Scientist: The DUF3703 domain-containing protein from Pseudomonadota poses an awkward chemical problem. The site is mostly helical and crowded with arginines, yet greasy side chains and a tryptophan sit among them. A binder has to answer all that positive charge and still bury something oily. The chain I have may be only one domain of the protein.
The target sequence: MYDVVAAAYLSWLLGFSRVAARSNRVTQEVREFSRRIRPYVQAEFLAADECDGRGDFAGSFEHLERAHVLGQASTREHVRVHWRMLRWAARQRQPQELAAQVLRIVGAAVLTAAGLVPEGNTGGANVSAFRRLPIPPALAVIIASVRSR
The starting binder, a 65-residue minibinder: SEAEDDREDNEIFDRLLDPAFAAEDEADRIGVGEEGEEEASAITAARLPVALIYMFSRLLRRLAQ

The two are predicted to dock like this:
Amino acid sequence: MYDVVAAAYLSWLLGFSRVAARSNRVTQEVREFSRRIRPYVQAEFLAADECDGRGDFAGSFEHLERAHVLGQASTREHVRVHWRMLRWAARQRQPQELAAQVLRIVGAAVLTAAGLVPEGNTGGANVSAFRRLPIPPALAVIIASVRSR
Amino acid sequence: SEAEDDREDNEIFDRLLDPAFAAEDEADRIGVGEEGEEEASAITAARLPVALIYMFSRLLRRLAQ
Repeated sequence: MYDVVAAAYLSWLLGFSRVAARSNRVTQEVREFSRRIRPYVQAEFLAADECDGRGDFAGSFEHLERAHVLGQASTREHVRVHWRMLRWAARQRQPQELAAQVLRIVGAAVLTAAGLVPEGNTGGANVSAFRRLPIPPALAVIIASVRSR
Repeated sequence: SEAEDDREDNEIFDRLLDPAFAAEDEADRIGVGEEGEEEASAITAARLPVALIYMFSRLLRRLAQ
């Protein structure tokens, strides 16, 4: 566990200088996406809060999973969703899930801070099991509409 | 209450997270060049770990309750 965290931080430091000169166009597109997707992420947070208010904790997490799908291309929103998942795991008293979410927040932050330019292996292999979630069609439509705008 | 604690922590997190990205938000609004984008990204890289360490410390204290 600790070796994984140290490796992630070291990868962030080493990758920073190599990718910093990458495309301004890619960075601008990611920031535009972050701004446009945020209302949809916030709507899922509100729905999760409504589930919590009626004791539907499984439903609450399902909305957080939807928020994760929507926001994972935006590092700001990706980190925000993982914080909400951490809070959920703390309320459900699941220490192993808590530890996993800490690592996922660190991983999300490292990818942003490094400004990584993908060579096909920048985000996938080293960081998260959550990347394997299928995208429900309704969420895919929202993401496509945000990107085409 | 548990609901109040959740709202408080989520609000604090947002208050720390959004300002960590403020330099990038301003760079996007103005439309700076490559050097300005690098500076904004460096500010985020410096601020985000501090915000995360603070919020992780808060979480640990809450779990001790």

Colleague: In the starting model, two binder helices lie on the target. Helix 1 brings many acids towards the arginines, and helix 2 brings more of the greasy residues. Keep in mind that every verdict on binding here comes from a computed estimate of the interface, and the structures are modelled too; nothing is measured.

Scientist: Start with helix 2. I'm tempted to drop Ile53Pro from the panel. Would that mean missing a better binder?

Colleague: No, drop it; predicted binding falls a long way. Ile53 has no steady contact with the target, so no lost contact explains this. The model can't settle the mutant in a reliable position. Proline is a poor fit inside a helix, so the likely harm is to helix 2 itself. The parent stays the starting design.

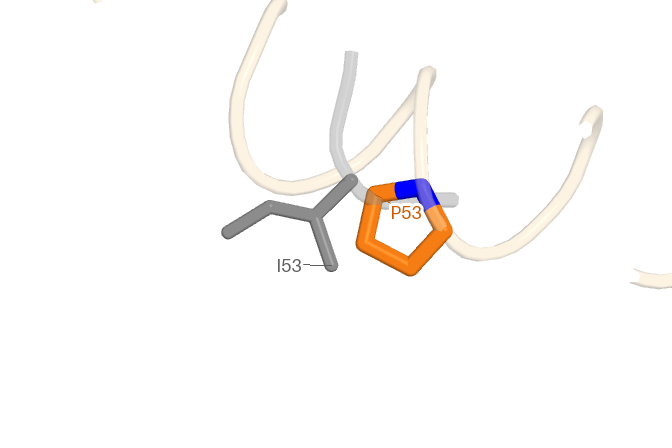
Ile53Pro in close-up, with the old side chain in gray and the new one in orange; no target residue, which would be blue, is close enough to be drawn. Dashes in these pictures mark polar contacts in a single prediction; the description keeps to bonds found in a majority of the models.

Scientist: One residue back, still on helix 2: up, down, or flat, binding after Leu52Ile?

Colleague: Flat, by prediction. Leu52 packs against the target's Ile105, and Ile52 does the same. The two side chains are equally greasy and the same size, which probably explains why the swap hardly matters. The parent is unchanged.

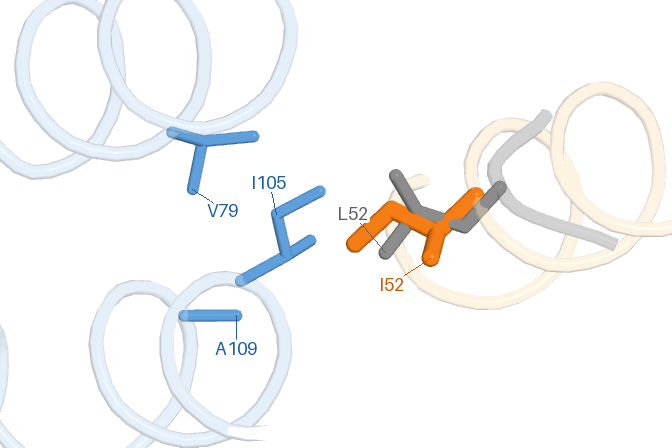
Leu52Ile beside the target's Val79, Ile105 and Ala109.

Scientist: Now Ser41, earlier on helix 2. True or false: Ser41Glu would cost the binder some of its binding to the target.

Colleague: False; it's predicted to gain binding. Ser41 makes no steady contact. Glu41 lies against the target's Arg18 and forms salt bridges with Arg22 and Arg31. Elsewhere, the binder's Glu24 picks up a salt bridge with Arg18, and Ala45 and Leu48 now pack on Leu14, while Glu2 loses Arg91 and Leu48 leaves Ala109. The simplest reading is that a negative charge suits this cluster of arginines. This mutant becomes the parent.

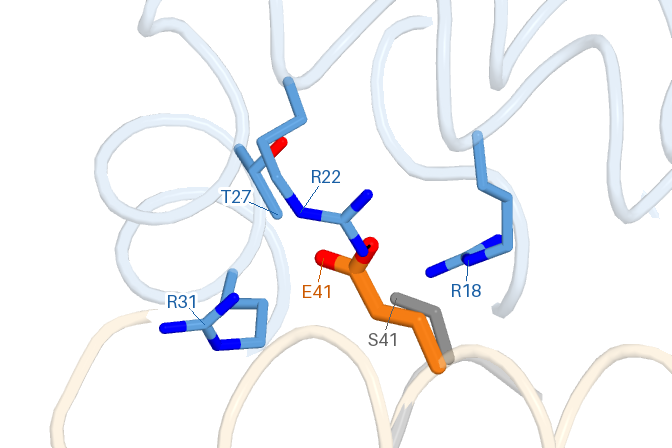
Ser41Glu with the target's Arg18, Arg22, Thr27 and Arg31.

Scientist: Over to helix 1, then. I'm tempted to drop Asn10Lys from the panel. Would I be missing a better binder?

Colleague: No, drop it; the predicted loss is large. In the parent, Asn10 hydrogen-bonds to the target's Trp83 and packs on Arg84. With Lys10 the model finds no position it can trust, so there are no new contacts to read. A likely reason is repulsion, since lysine brings positive charge next to an arginine. The parent stays.

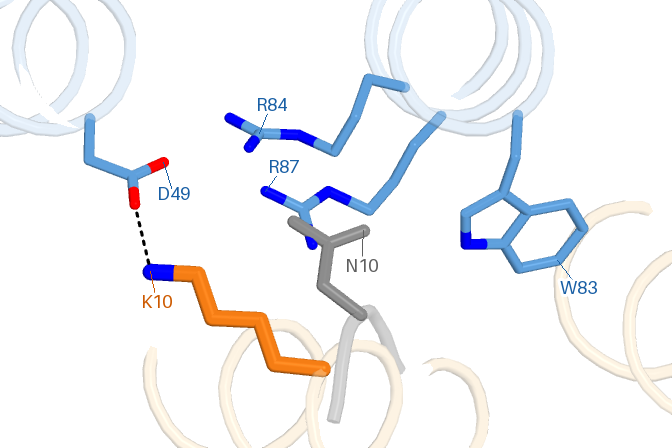
Asn10Lys with the target's Asp49, Trp83, Arg84 and Arg87.

Scientist: A double mutant next, with Asp9Glu on helix 1 and Pro49Ile on helix 2. Up, down, or flat?

Colleague: Down, and by a lot, in the prediction. Asp9 has a salt bridge with the target's Arg87, and Pro49 packs on Leu10, Ser11 and Leu14. The mutant has no dependable pose. Glutamate keeps the charge and isoleucine stays greasy, so the contacts don't explain the size of the fall, and nothing here separates the two edits. The parent holds.

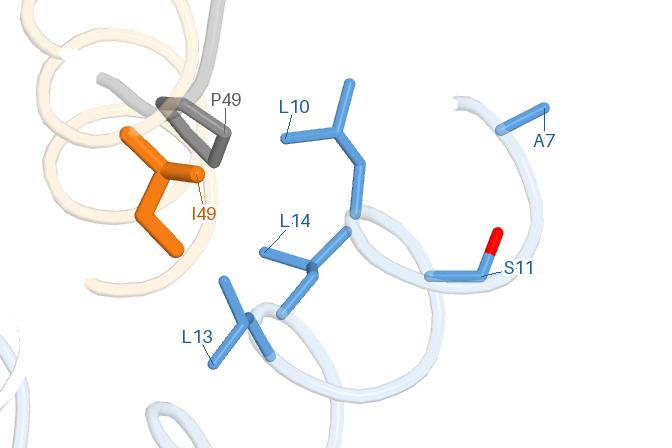
Pro49Ile with the target's Ala7, Leu10, Ser11, Leu13 and Leu14.

Scientist: True or false: Ala46Pro, on helix 2, would cost the binder some of its binding.

Colleague: True, and the predicted loss is severe. Ala46 only grazes the target's Ser11, so little direct contact is at stake, yet the model no longer places the binder with any confidence. As with proline at 53, the likelier damage is to the helix. The parent stands.

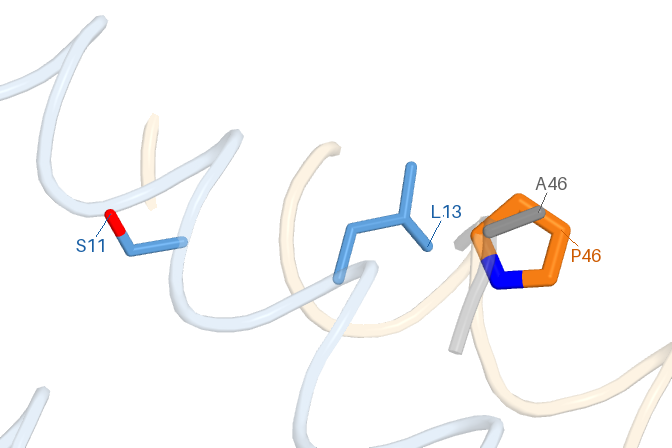
Ala46Pro with the target's Ser11 and Leu13.

Scientist: What about Glu24Lys on helix 1? I'm inclined to leave it out. Would that lose us a better binder?

Colleague: No, leave it out; binding is predicted to drop sharply. In the parent, Glu24 has a salt bridge with the target's Arg18. Lysine reverses the charge, so it can't make that pair and probably repels the arginine instead. The model offers no trustworthy pose for the mutant. The parent is unchanged.

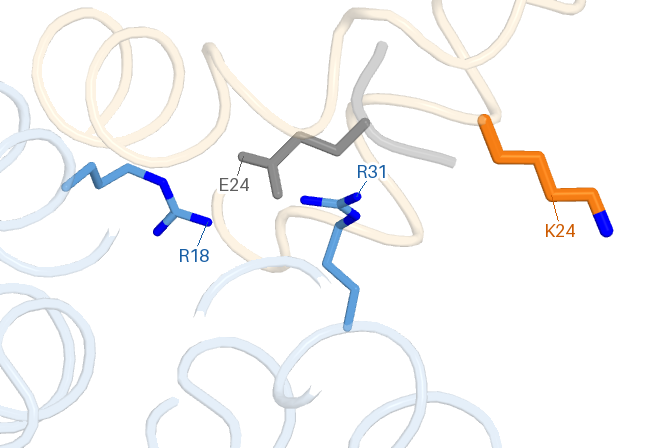
Glu24Lys laid onto the earlier design's pose, with the target's Arg18 and Arg31.

Scientist: Phe13 is also on helix 1. Up, down, or flat after Phe13Met?

Colleague: Down, in the prediction, though not drastically. Phe13 packs on the target's Val79 and Trp83; Met13 keeps only Trp83. Nearby, Asp14 loses its salt bridge with Arg84. Methionine is greasy but has no aromatic ring, which may be why it covers less here. We keep the parent.

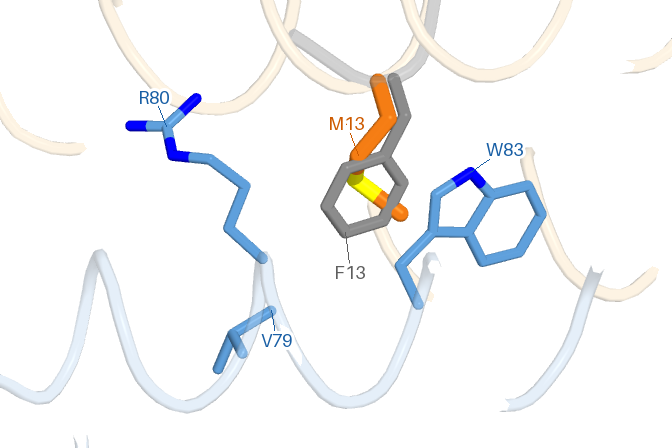
Phe13Met with the target's Val79, Arg80 and Trp83.

Scientist: Two edits near the start of helix 1: Glu2Asp with Asp6Val. True or false: the pair would cost the binder some of its binding.

Colleague: False; the pair is predicted to bind better. It's a surprise, because Asp6 has salt bridges with the target's Arg87 and Arg91, and Val6 can only pack against them. Residue 2 just brushes Arg91 before and after. Elsewhere, Asp9 now also packs on Arg87 and Leu59 reaches Trp83 and Ala90, while Phe21 loses Thr75. That added packing may outweigh the lost charge pairs, but the edits came together, so neither gets the credit alone. This mutant is the new parent.

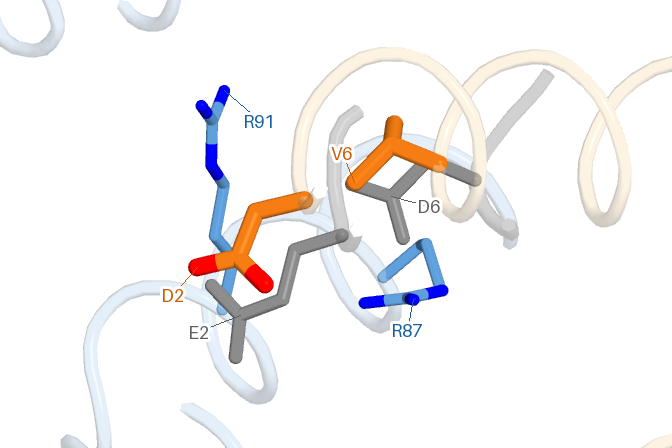
Asp6Val and Glu2Asp with the target's Arg87 and Arg91.

Scientist: Back to position 13 in this new parent. Should Phe13Tyr stay in the panel, or can I drop it without missing a better binder?

Colleague: Drop it; predicted binding declines. Phe13 now packs on the target's Val79, Trp83 and Ile105. Tyr13 keeps Trp83, adds Phe45 and Arg80, and its side chain hydrogen-bonds to the backbone of Arg80, but it loses Val79 and Ile105. Val6 also loses Arg87, and Asn10 its hydrogen bond to Trp83. The ring survives, so the added polar hydroxyl is the likely problem in a greasy spot. The parent stays.

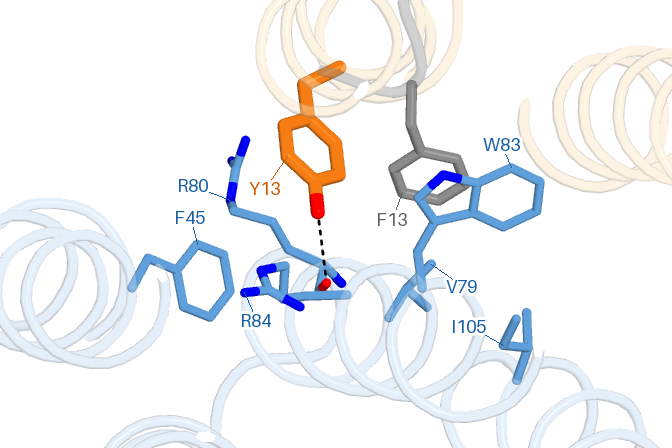
Phe13Tyr with the target's Phe45, Val79, Arg80, Trp83, Arg84 and Ile105.

Scientist: Up, down, or flat: Asn10Trp on helix 1 together with Glu38Ala on helix 2?

Colleague: Down, with a large predicted loss. Asn10 hydrogen-bonds to the target's Trp83 and packs on Arg84, and Glu38 packs on Arg22. The mutant has no reliable pose. Tryptophan is far bulkier than asparagine and may simply not fit, but alanine also removes a negative charge, and the two effects can't be separated. No change of parent.

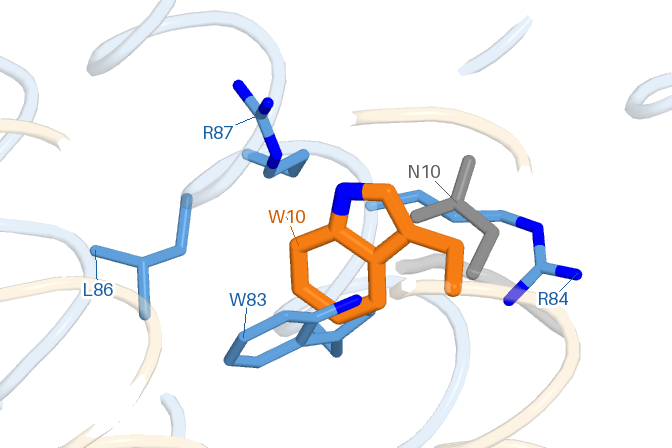
Asn10Trp laid onto the earlier design's pose, with the target's Trp83, Arg84, Leu86 and Arg87.

Scientist: Another pair across the same two helices: Asp2Glu and Glu38Arg. True or false: it would cost some binding.

Colleague: False; binding is predicted to hold about level. Glu2 packs on the target's Arg91, which Asp2 barely meets. Arg38 has no steady contact, where Glu38 packs on Arg22, and Glu41 loses its salt bridge with Arg22. Like charges probably keep Arg38 away from Arg22. A small gain at one end may offset a loss at the other, but the pair can't show that. The parent remains.

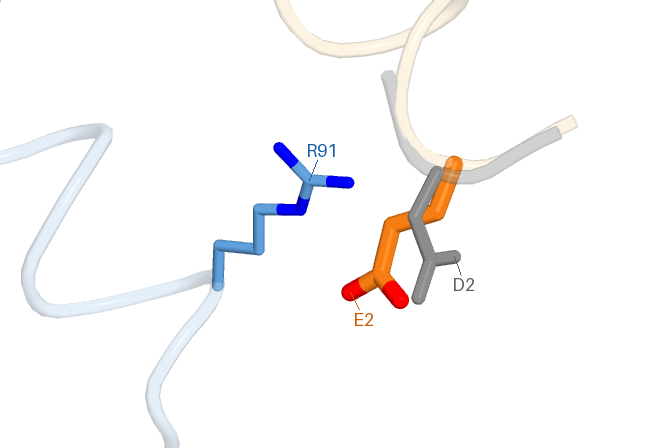
Asp2Glu with the target's Arg91.

Scientist: Leu17 sits mid-helix 1. I'd happily drop Leu17Arg. Does that risk missing a better binder?

Colleague: No, drop it; the prediction is a steep loss. Leu17 packs on the target's Arg76 and Arg80, and Arg17 has no steady contact at all. The whole pose shifts. Asp2 gains a salt bridge with Arg87 and Asp9 moves to Trp83, but Val6 loses Arg91 and Asn10 loses Trp83. Another positive charge beside two arginines is the likely cause. The parent is kept.

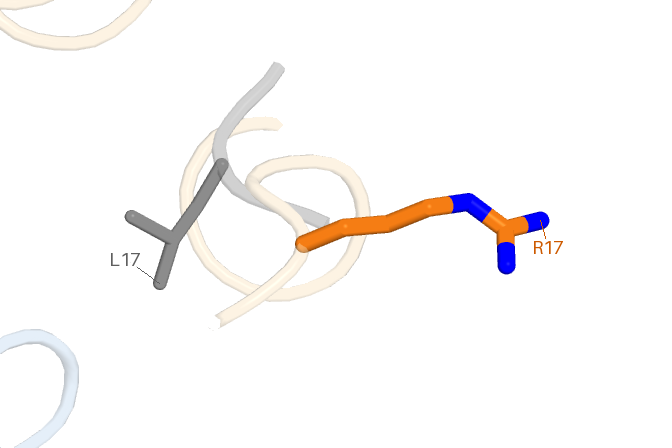
Leu17Arg, with the old binder laid onto the new pose; no target residue is close enough to be drawn.

Scientist: On helix 2, Glu41Tyr with Leu59Phe. Up, down, or flat?

Colleague: Down, by a clear predicted margin. Glu41's contacts with the target's Arg18, Arg22 and Arg31 go, and Tyr41 packs on Ala20 and Thr27 instead. Phe59 keeps Leu86, Arg87 and Ala90 and gains Leu98, but loses Trp83. The pose shifts too, and Asn10 loses its hydrogen bond to Trp83. Tyrosine can't replace glutamate's charge, which probably hurts, though the share due to Phe59 is unknown. We stay with the parent.

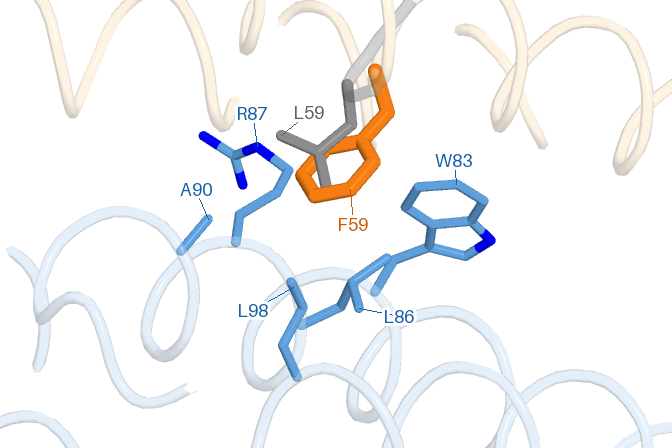
Leu59Phe with the target's Trp83, Leu86, Arg87, Ala90 and Leu98.

Scientist: Helix 1 again, with Glu24Phe and Asp28Glu together. True or false: the pair would cost binding.

Colleague: True, and the predicted cost is heavy. Glu24's salt bridge with the target's Arg18 disappears, and Phe24 finds no steady partner. Asp28 has a salt bridge with Arg35; Glu28 packs on Arg31 instead. The pose shifts, and Asp18 loses its salt bridges with Arg38 and Arg80. Losing the charge at 24 is a plausible cause, but the edits aren't separated. The parent is untouched.

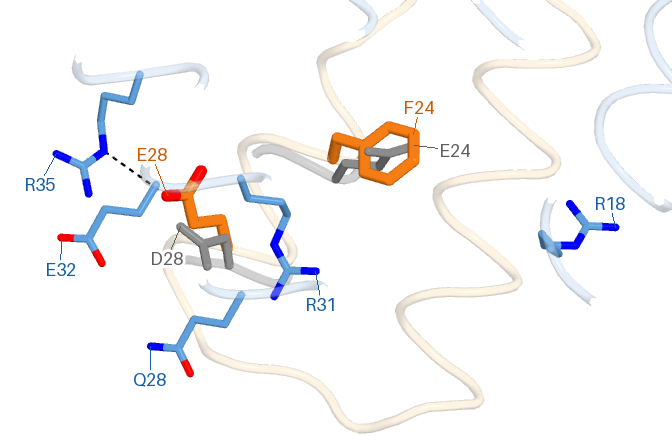
Asp28Glu and Glu24Phe with the target's Arg18, Gln28, Arg31, Glu32 and Arg35.

Scientist: Between those sites on helix 1 is Phe21. If I cut Phe21Val from the panel, do I lose a better binder?

Colleague: No, cut it; predicted binding falls far. Phe21 packs on the target's Arg76. Valine is greasy too, but smaller and without a ring, so it probably leaves that arginine poorly covered. The mutant has no settled pose, so its own contacts can't be read. Same parent.

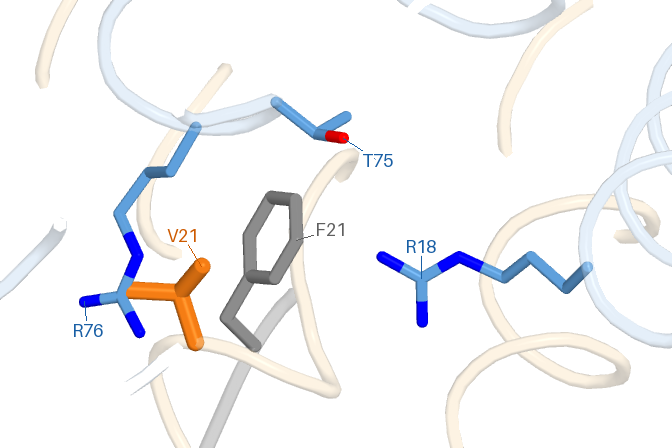
Phe21Val laid onto the earlier design's pose, with the target's Arg18, Thr75 and Arg76.

Scientist: And Leu48Lys, on helix 2: up, down, or flat?

Colleague: Down, and the predicted drop is large. Leu48 packs on the target's Leu14. Lysine puts a charge where two greasy side chains meet, which is probably what it can't afford. Again, the model finds no pose to rely on. The parent carries on.

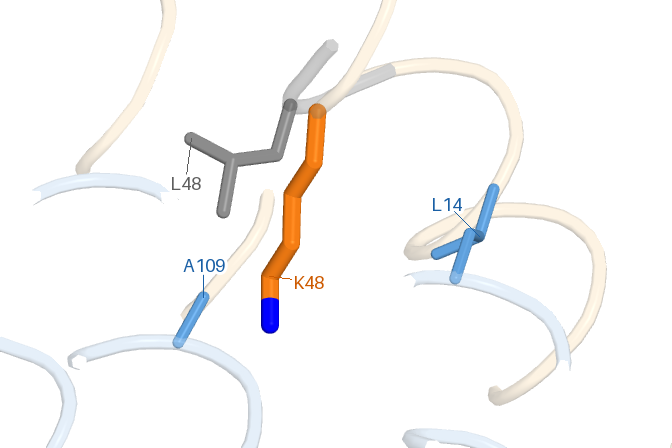
Leu48Lys with the target's Leu14 and Ala109.

Scientist: Position 53 again, with a gentler change. True or false: Ile53Thr would cost the binder some of its binding.

Colleague: False; binding is predicted to be retained, with no real gain. In this parent, Ile53 packs on the target's Asp3, and Thr53 hydrogen-bonds to Tyr9 instead. Leu48 and Pro49 gain Trp12, while Glu38 loses Arg22 and Ala45 loses its backbone hydrogen bond to Ser11. The gains and losses may roughly cancel. Unlike proline, threonine can sit within a helix. The parent stays as it is.

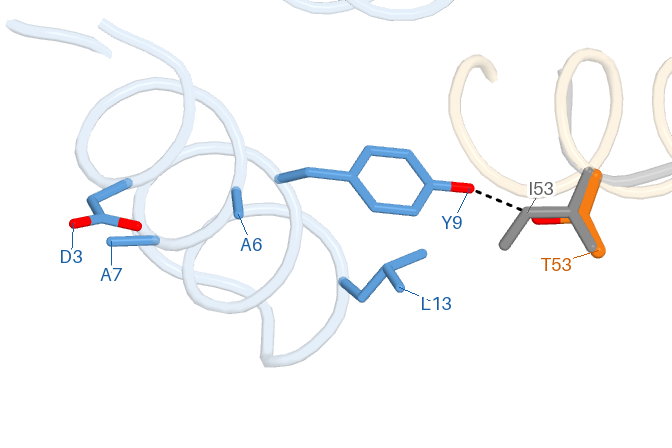
Ile53Thr with the target's Asp3, Ala6, Ala7, Tyr9 and Leu13.

Scientist: Then Asp9 by itself, on helix 1. Is Asp9Lys worth a place in the panel, or can it go?

Colleague: It can go; predicted binding declines, though it doesn't collapse. Asp9 packs on the target's Arg87 and has a salt bridge with it. Lys9 hardly meets it, as expected of two positive charges. Asn10 switches its hydrogen bond from Trp83 to Arg87, Phe13 trades Val79 for Arg87, and Val6 loses Arg87. The parent keeps its place.

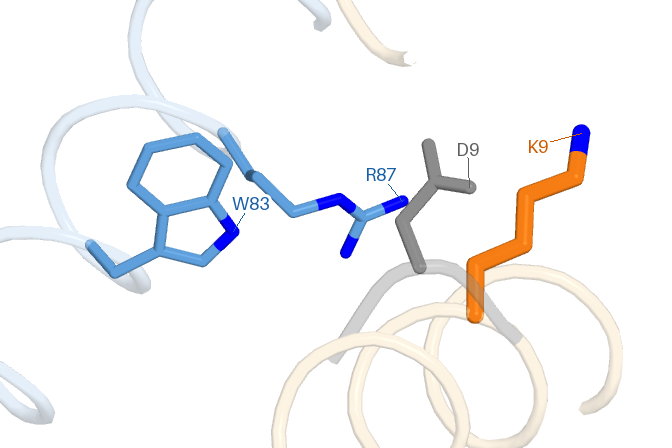
Asp9Lys with the target's Trp83 and Arg87.

Scientist: So which design comes out on top?

Colleague: The parent carrying Ser41Glu, Glu2Asp and Asp6Val. It is predicted to bind far better than the starting design, and its modelled interface is a confident one.
The final binder: SDAEDVREDNEIFDRLLDPAFAAEDEADRIGVGEEGEEEAEAITAARLPVALIYMFSRLLRRLAQ

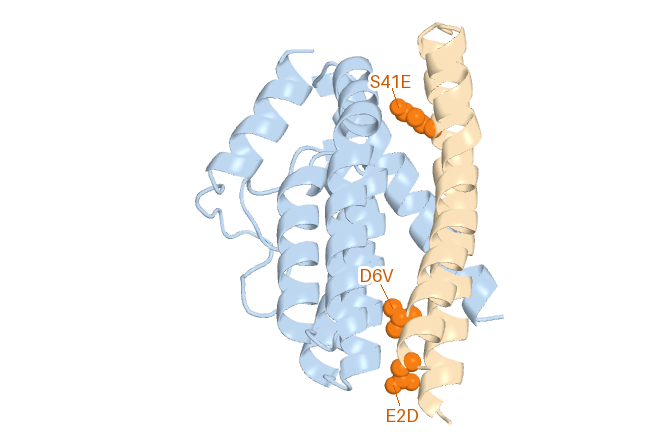
The whole final complex, with the target in pale blue, the binder in pale orange, and the side chains that differ from the start as orange spheres.

Scientist: What does this target want from a binder, then?

Colleague: The predictions favor acids facing the arginines. Glu41 is the clearest case, meeting Arg18, Arg22 and Arg31. Glu24 answers Arg18 and Asp9 answers Arg87, and lysine is predicted to hurt at either position. Asp14, Asp18 and Asp25 also form salt bridges with target arginines, but no edit tests them.

Scientist: But not an acid at every arginine?

Colleague: No. Val6 packs on Arg87 and Arg91 in the best design, though it arrived with Glu2Asp, so its own share is open. Leu17 and Phe21 lie against arginines too, and the predictions favor keeping them greasy: arginine at 17 and valine at 21 both cost a lot.

Scientist: And the oily part?

Colleague: Keep phenylalanine at 13, since both methionine and tyrosine are predicted to be worse. Keep a greasy residue at 48, against Leu14; at 52, leucine and isoleucine do equally well against Ile105. Asn10 looks worth keeping for Trp83, with lysine clearly unfavorable and tryptophan tried only alongside another edit. Leu59 and Pro49 make broad greasy contacts, but their replacements were also tested only in pairs. Above all, avoid new positive charge beside the arginines or in the greasy patch, and avoid proline at 46 and 53 within helix 2. Position 53 does accept threonine, so what matters there seems to be an intact helix more than one particular side chain.